The starting design is a nanobody that sits against a helix of its target, a DUF559 domain-containing protein from Alphaproteobacteria, mainly through its second binding loop (CDR2). All structures and outcomes here come from computer prediction, and none has been measured.

Target: MTHEGTVSRARILRRALTPPEARLWVHLRRRALGGLKFRRQHPAGVYVLDFYCAEAMLAVEVDGESHEGRGEHDARRTRWLAIQGIAVIRVSAEQVRVDLGEVLDFIADRARDRIRG

Starting nanobody: EVQLVESGGGVVQPGGSLRLSCAASGFIFSDYAMSWVRQAPGKGPEWVSSIGKRGSLTLYADSVKGRFTISRDNSKNTLYLQMNSLRPEDTALYYCARDPYLGDDEPFSGFLAHSSQGTLVTVSS

Predicted structure:
Amino acid sequence: MTHEGTVSRARILRRALTPPEARLWVHLRRRALGGLKFRRQHPAGVYVLDFYCAEAMLAVEVDGESHEGRGEHDARRTRWLAIQGIAVIRVSAEQVRVDLGEVLDFIADRARDRIRG
Amino acid sequence: EVQLVESGGGVVQPGGSLRLSCAASGFIFSDYAMSWVRQAPGKGPEWVSSIGKRGSLTLYADSVKGRFTISRDNSKNTLYLQMNSLRPEDTALYYCARDPYLGDDEPFSGFLAHSSQGTLVTVSS
């Protein structure tokens, strides 16, 4: 029945945040960003989304600096999520480190526009 | 009335460079993230790059990372795209758009409601 396998994987992944993910999560959890509800490590089909706001159907993902050879995979993932109505903001660890405030503003504005529309 | 006017396109050989500009008026430019979107002949629109309100957040499609640089000058209400190492597949009509988009909420279809004719980039040998 059930979601047991998916839930188990989500629990395992939620135990391991990278430093930039942890910095971002502090500001997304507990509705801290404009009252928006984000969940981490949210399952969507065969994919697991780093952070997901269901009301906005918006995923936010933090990419490491080593992404060579993954461009096609990320493109397929983004297209599949778009078919499901889910938009993806993909930011680098560097962007989170350099100006977290602008990253958060961008996320909040995008989420609010999607909810309004 | 929101107006966005693109310029700087042209014909270049593969490996060449171009710098696109987008002059914005009719809204407070510094309040909005901005994007470049392109449409190749016979294809639908493709997101290229976005930049945050202050210009410190920059995002790129995988197909252009390392070759294109988005920037903005809020004092001049102008958005830029520096395109280096151009390839034939970069041939397209390039548009700028406000991001996040206000309107019908479709990610790329809505940007045409505010666009001018775009600026054409042709990369051919």
């Amino acid at each position: 029945m059930t979601h047991e396998g998916t839930v188990s994987r989500a629990r395992i992944l939620r135990r391991a945040l990278t430093p930039p993910e942890a910095r971002l999560w502090v500001h997304l959890r507990r509705r801290a960003l404009g009252g928006l509800k984000f969940r981490r490590q949210h399952p969507a089909g065969v994919y697991v989304l780093d952070f997901y706001c269901a009301e906005a159907m918006l995923a936010v993902e933090v990419d490491g600096e080593s992404h060579e050879g993954r461009g096609e995979h990320d493109a397929r993932r983004t297209r599949w999520l778009a078919i499901q109505g889910i938009a993806v903001i993909r930011v680098s660890a560097e962007q989170v480190r350099v100006d977290l405030g602008e990253v958060l503003d961008f996320i909040a504005d995008r989420a609010r526009d999607r909810i309004r529309g | 009335e929101v107006q966005l006017v693109e310029s700087g396109g042209g014909v270049v050989q593969p490996g060449g460079s171009l710098r696109l500009s987008c002059a914005a008026s009719g809204f407070i430019f510094s309040d909005y993230a901005m994007s470049w979107v392109r449409q190749a002949p016979g294809k639908g629109p493709e997101w290229v790059s976005s930049i945050g309100k202050r210009g410190s957040l920059t995002l790129y499609a995988d197909s252009v990372k390392g070759r294109f640089t988005i920037s903005r000058d809020n004092s001049k209400n102008t958005l830029y795209l520096q395109m280096n190492s151009l390839r034939p597949e970069d041939t397209a009509l390039y548009y700028c758009a406000r991001d996040p988009y206000l309107g019908d909420d479709e990610p790329f279809s809505g940007f045409l409601a505010h666009s001018s004719q775009g600026t054409l980039v042709t990369v051919s040998s």

Numbering is sequential along each chain, not by an antibody scheme. Binder residues 53 to 57 surround target Glu102 with hydrogen bonds, flanked by salt bridges to target Asp99 and Asp109. Binder Ala33, Leu57 and Leu59 rest against target Phe106. Each trial changes the template, the best design so far.

## Trial 1

Binder Arg54 forms a salt bridge with target Asp99 and meets target Glu102 through packing and a backbone hydrogen bond. What follows from changing arginine 54 to tyrosine?

The modelled interface deteriorates sharply, and the nanobody has no reliable placement. A neutral ring probably cannot replace arginine's charged guanidinium group beside these acidic residues.

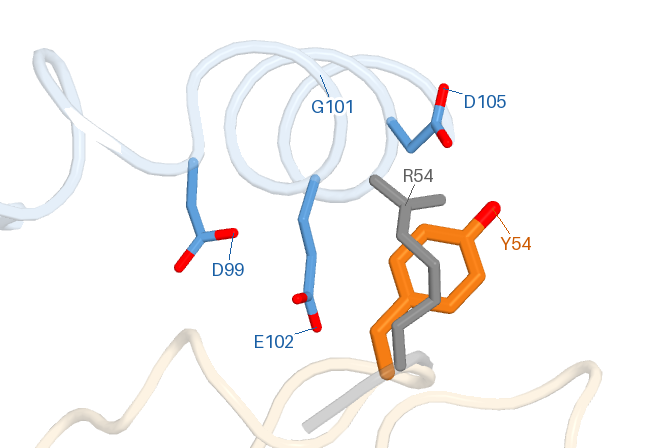
Arginine 54 (gray) to tyrosine (orange), with target Asp99, Glu102 and Asp105 in blue. Only one of the repeated predictions is pictured each time, with dashes for its possible hydrogen bonds; the discussion ignores those that don't recur across predictions.

## Trial 2

Binder Pro100 lies against target Asp109, Arg110 and Asp113. How does changing proline 100 to alanine fare?

It scores about level with the template, which stays. Alanine touches only Asp109, and binder Leu57 loses its backbone hydrogen bond to target Glu102. Proline's wider contacts seem to contribute little.

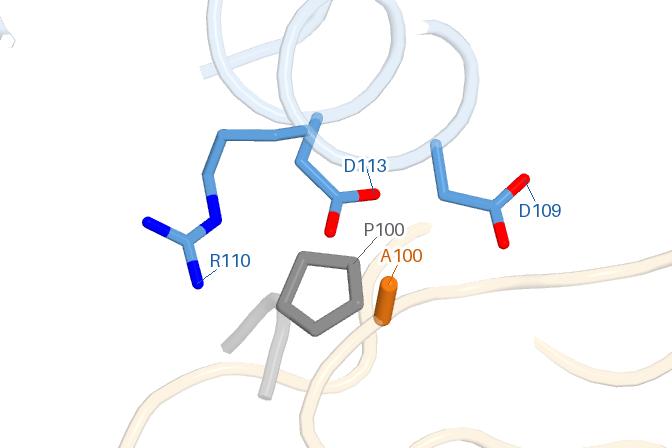
Proline 100 to alanine, beside target Asp109, Arg110 and Asp113.

## Trial 3

Binder Arg54 pairs with target Asp99, while binder Pro100 touches the helix around target Arg110. What happens on changing arginine 54 to lysine and proline 100 to alanine?

The variant is far less likely to bind, by the model, and its contacts are uncertain. Since the alanine alone is tolerated, suspicion falls on the lysine.

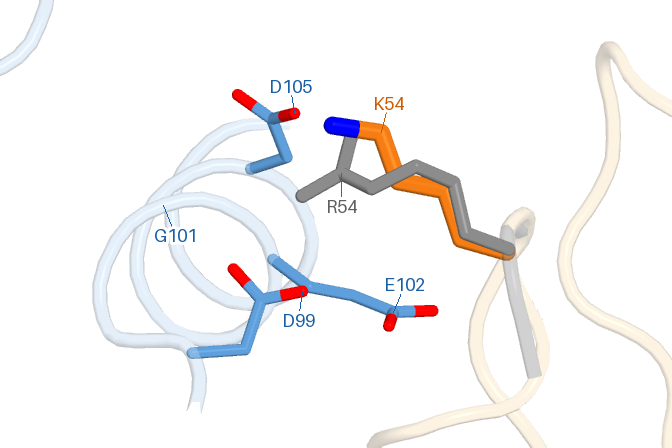
Arginine 54 to lysine, near target Asp99 and Glu102.

## Trial 4

Binder Leu57 nestles among target Gln95, Glu102, Val103 and Phe106. What does changing leucine 57 to lysine do?

This design scores far below the template, with no dependable pose. The likely cost is putting a charged amine into a partly hydrophobic hollow.

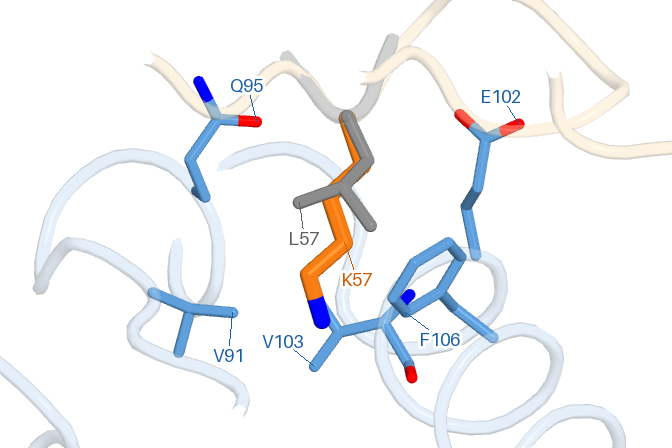
Leucine 57 to lysine, among target Gln95, Glu102, Val103 and Phe106.

## Trial 5

Binder Arg54 and Leu57 both contact target Glu102. What comes of changing arginine 54 to tyrosine and leucine 57 to asparagine?

The modelled interface deteriorates greatly, leaving no trustworthy contacts. Tyrosine alone already has this effect, so asparagine's share is unknown.

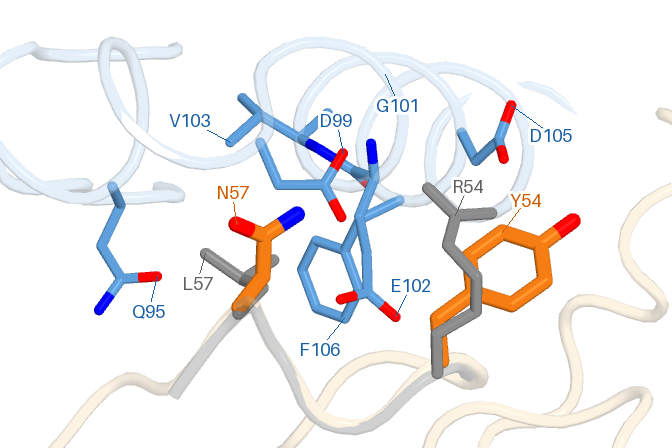
Arginine 54 to tyrosine and leucine 57 to asparagine, with target Asp99, Glu102 and Phe106.

## Trial 6

Binder Pro107, in the third binding loop (CDR3), makes no consistent contact with the target. What is the effect of changing proline 107 to glycine?

The modelled interface improves, and Gly107 joins the template. Glycine makes no lasting contact either, so contacts do not explain the gain. A freer backbone may help the loop settle.

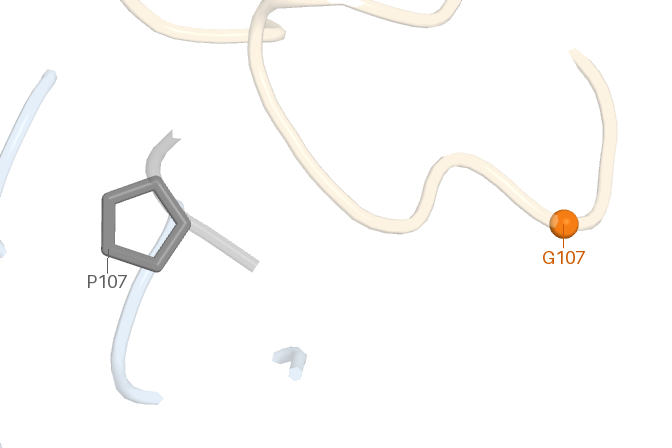
Proline 107 to glycine, with no target residue near enough to show.

## Trial 7

Binder Arg54 reaches target Asp99, and binder Leu57 leans on target Val103 and Phe106. How does changing arginine 54 to lysine and leucine 57 to aspartate turn out?

By the model, the variant is much less likely to bind, and its position is unresolved. Either change could be responsible, though aspartate seems ill suited to a hydrophobic site bordered by target Glu102.

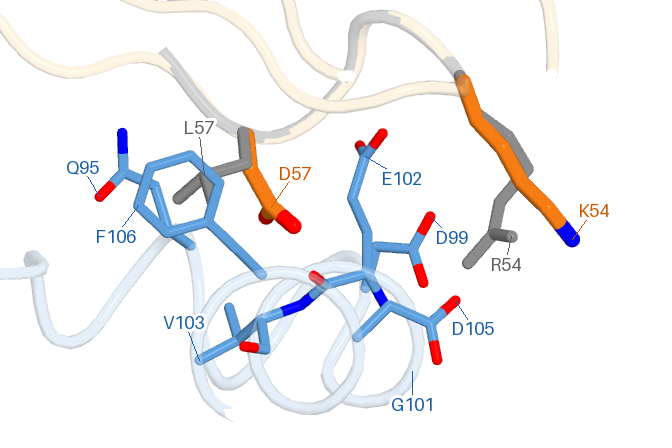
Arginine 54 to lysine and leucine 57 to aspartate, with target Asp99, Glu102 and Phe106.

## Trial 8

Binder Gly52 grazes target Glu102, and binder Gly103 has no regular target partner. What results from changing glycine 52 to asparagine and glycine 103 to tryptophan?

The pair scores far below the template and yields no convincing pose. Added bulk might crowd target Glu102 or distort CDR3, but the two effects cannot be separated.

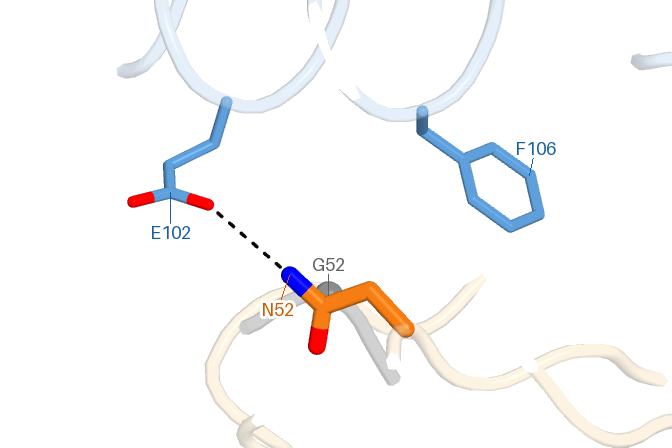
Glycine 52 to asparagine, near target Glu102 and Phe106.

## Trial 9

Binder Leu59 rests on target Phe106. What happens on changing leucine 59 to aspartate?

The modelled interface deteriorates severely, with no clear docking arrangement. A short, charged side chain is probably a poor substitute for leucine against an aromatic ring.

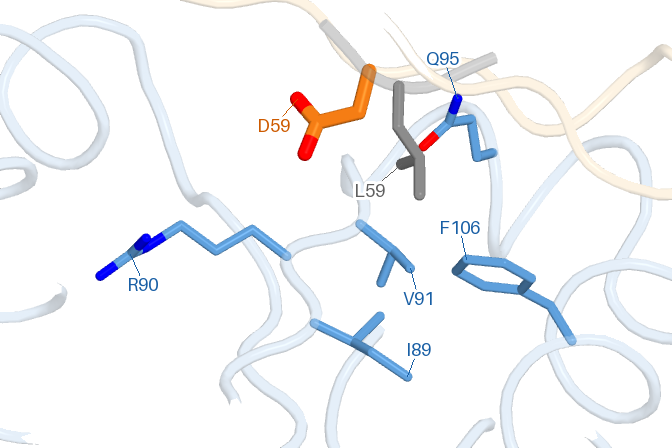
Leucine 59 to aspartate, near target Ile89, Val91 and Phe106.

## Trial 10

In the current template, binder Pro100 sits against target Asp113. What does changing proline 100 to glycine bring?

The variant is about as likely to bind, by the model, so proline stays. Glycine only brushes Asp113, while binder Gly52 gains a backbone hydrogen bond to target Glu102. The proline ring again appears dispensable.

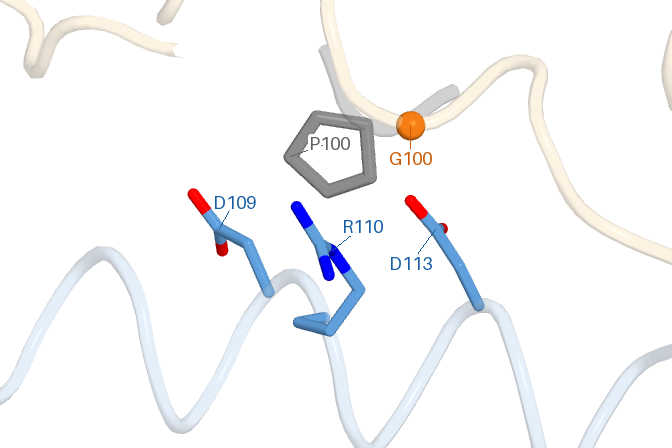
Proline 100 to glycine, beside target Asp109, Arg110 and Asp113.

## Trial 11

Binder Ala33 touches target Phe106. How does changing alanine 33 to isoleucine compare?

It scores below the template. Isoleucine keeps the Phe106 contact and also reaches target Asp109, so lost packing is not the explanation. Its branched, nonpolar bulk may fit awkwardly beside that carboxylate.

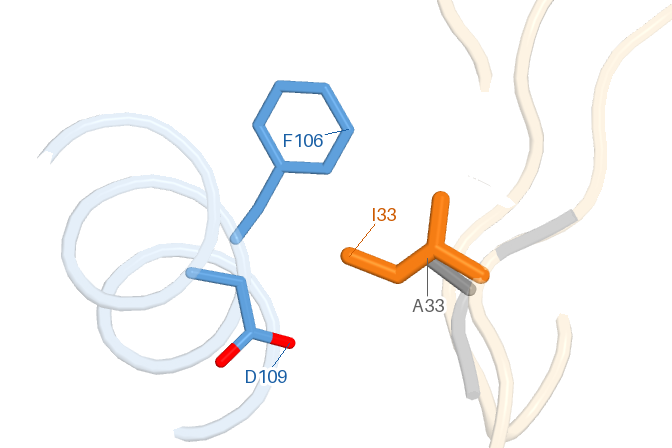
Alanine 33 to isoleucine, with target Phe106 and Asp109.

## Trial 12

Binder Gly55 makes a backbone hydrogen bond to target Glu102. What follows from changing glycine 55 to lysine?

Binding becomes far less likely, by the model, which cannot place the nanobody with confidence. Although a positive charge might seem to suit this acidic patch, the turn may need backbone angles that favor glycine.

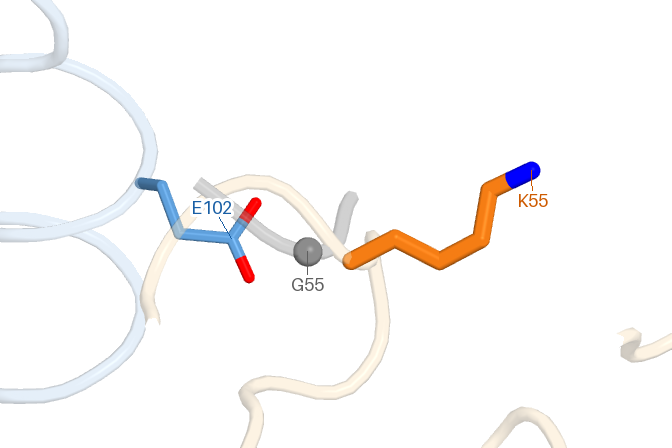
Glycine 55 to lysine, beside target Glu102.

## Trial 13

Binder Arg54 engages both Asp99 and Glu102 of the target. What is the result of changing arginine 54 to serine?

The design scores far below the template and finds no settled position. Short, neutral serine presumably supplies neither the salt bridge nor the packing.

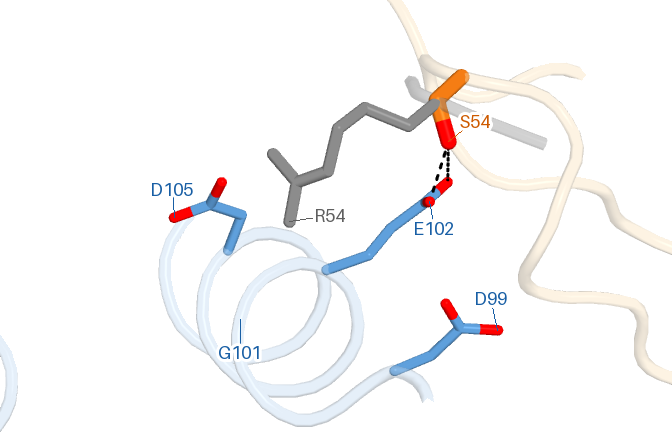
Arginine 54 to serine, near target Asp99 and Glu102.

## Trial 14

Binder Leu57 contacts the hollow by target Val103 and Phe106, and binder Pro100 meets target Asp113. What about changing leucine 57 to glycine and proline 100 to aspartate?

The modelled interface deteriorates greatly, and no contacts can be assigned reliably. Glycine would leave the hollow empty and aspartate might repel Asp113, but neither is tested alone.

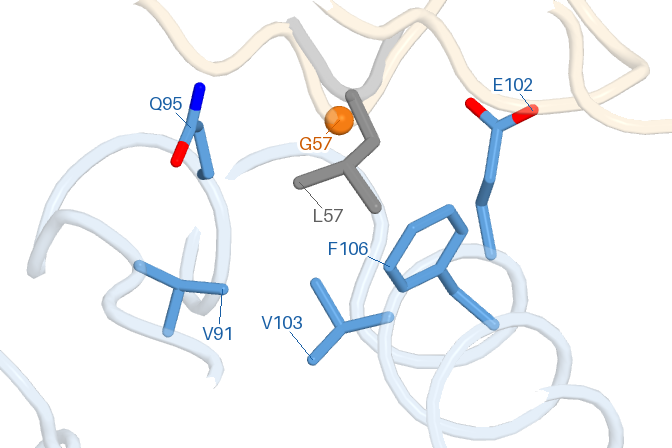
Leucine 57 to glycine, among target Gln95, Val103 and Phe106.

## Trial 15

Binder Arg54 offers a positive charge to target Asp99. How does changing arginine 54 to lysine fare on its own?

It scores far below the template, without a credible pose. Charge alone is apparently insufficient. With tyrosine and serine also faring badly, the site probably needs arginine's reach and its flat, hydrogen-bonding tip.

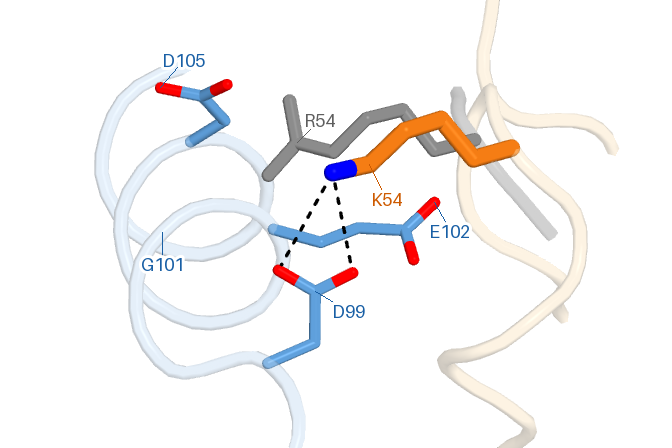
Arginine 54 to lysine, with target Asp99, Glu102 and Asp105.

## Trial 16

In CDR3, binder Leu102 lies against target Asp109, while binder Glu106 has no stable target contact. What happens on changing leucine 102 to valine and glutamate 106 to proline?

The modelled interface improves greatly, and both changes enter the template. The nanobody shifts, bringing its Val102 against target Phe106 and its Pro106 against target Gly85. Binder Pro100 gains contact with target Phe106 and a backbone hydrogen bond to target Arg110, and binder Asp105 meets target Ala87. Proline may stiffen the loop while valine adds hydrophobic cover, but the credit belongs to the pair.

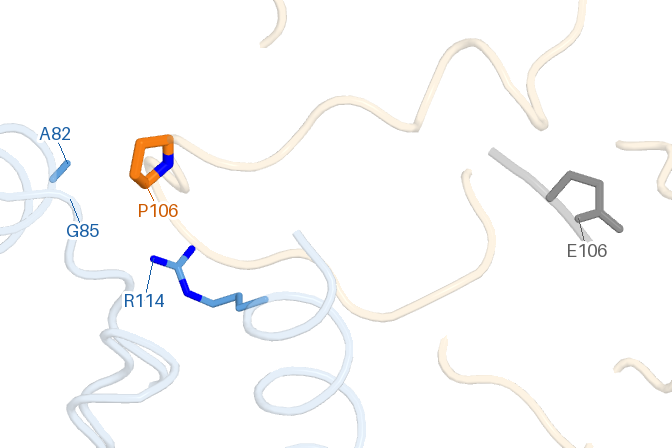
Glutamate 106 to proline, near target Ala82, Gly85 and Arg114.

## Trial 17

Binder Asp104 lightly brushes target Thr78, Arg79 and Ala82. What does changing aspartate 104 to asparagine do?

The variant is more likely to bind, by the model, and becomes the template. Asparagine grazes only Ala82. Binder Arg54 gains a salt bridge with target Glu102, while binder Leu59 loses contact with target Val91 and binder Pro100 loses its hydrogen bond to target Arg110. Local contacts explain little, though removing a charge beside binder Asp105 may ease repulsion within the loop.

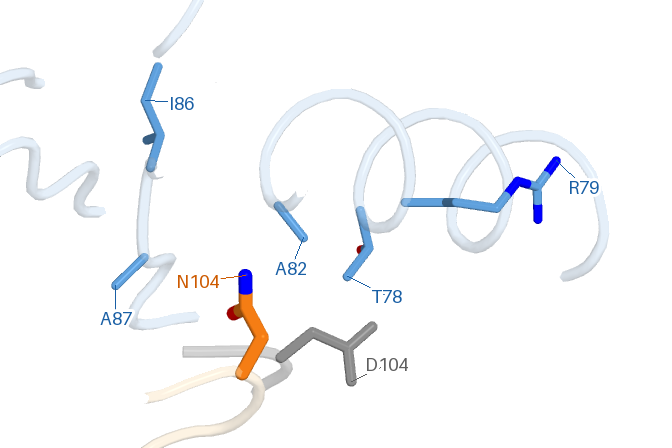
Aspartate 104 to asparagine, near target Thr78, Arg79 and Ala82.

## What the target wants

The best design overall scores far above the start and has a confidently predicted interface. It carries proline 107 to glycine, leucine 102 to valine, glutamate 106 to proline and aspartate 104 to asparagine.

Final nanobody: EVQLVESGGGVVQPGGSLRLSCAASGFIFSDYAMSWVRQAPGKGPEWVSSIGKRGSLTLYADSVKGRFTISRDNSKNTLYLQMNSLRPEDTALYYCARDPYVGNDPGFSGFLAHSSQGTLVTVSS

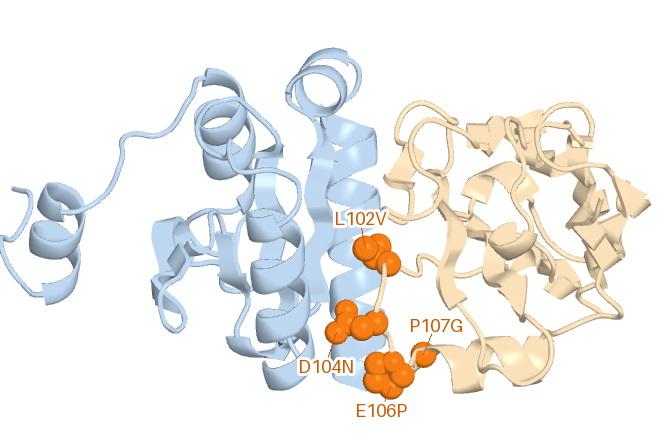
The final complex, with the target pale blue, the binder pale orange and the changed side chains as orange spheres.

The predictions favor an intact CDR2 turn around target Glu102. On the binder, that means Lys53 paired with target Asp109, arginine specifically at 54 for target Asp99 and Glu102, glycine at 55, and Ser56 hydrogen bonding to those same two acids.

They also favor nonpolar cover for target Phe106, from a small alanine at binder position 33, leucines at 57 and 59 and, in the final design, Pro100 and Val102. All the gains come from CDR3, with glycine at 107, valine at 102 together with proline at 106, and neutral asparagine at 104. In that final loop, binder Asp105 forms salt bridges with target Arg110 and Arg114.

The predictions weigh against replacing binder Arg54, putting lysine at 55, adding bulk at 33, or introducing charge at 57 or 59.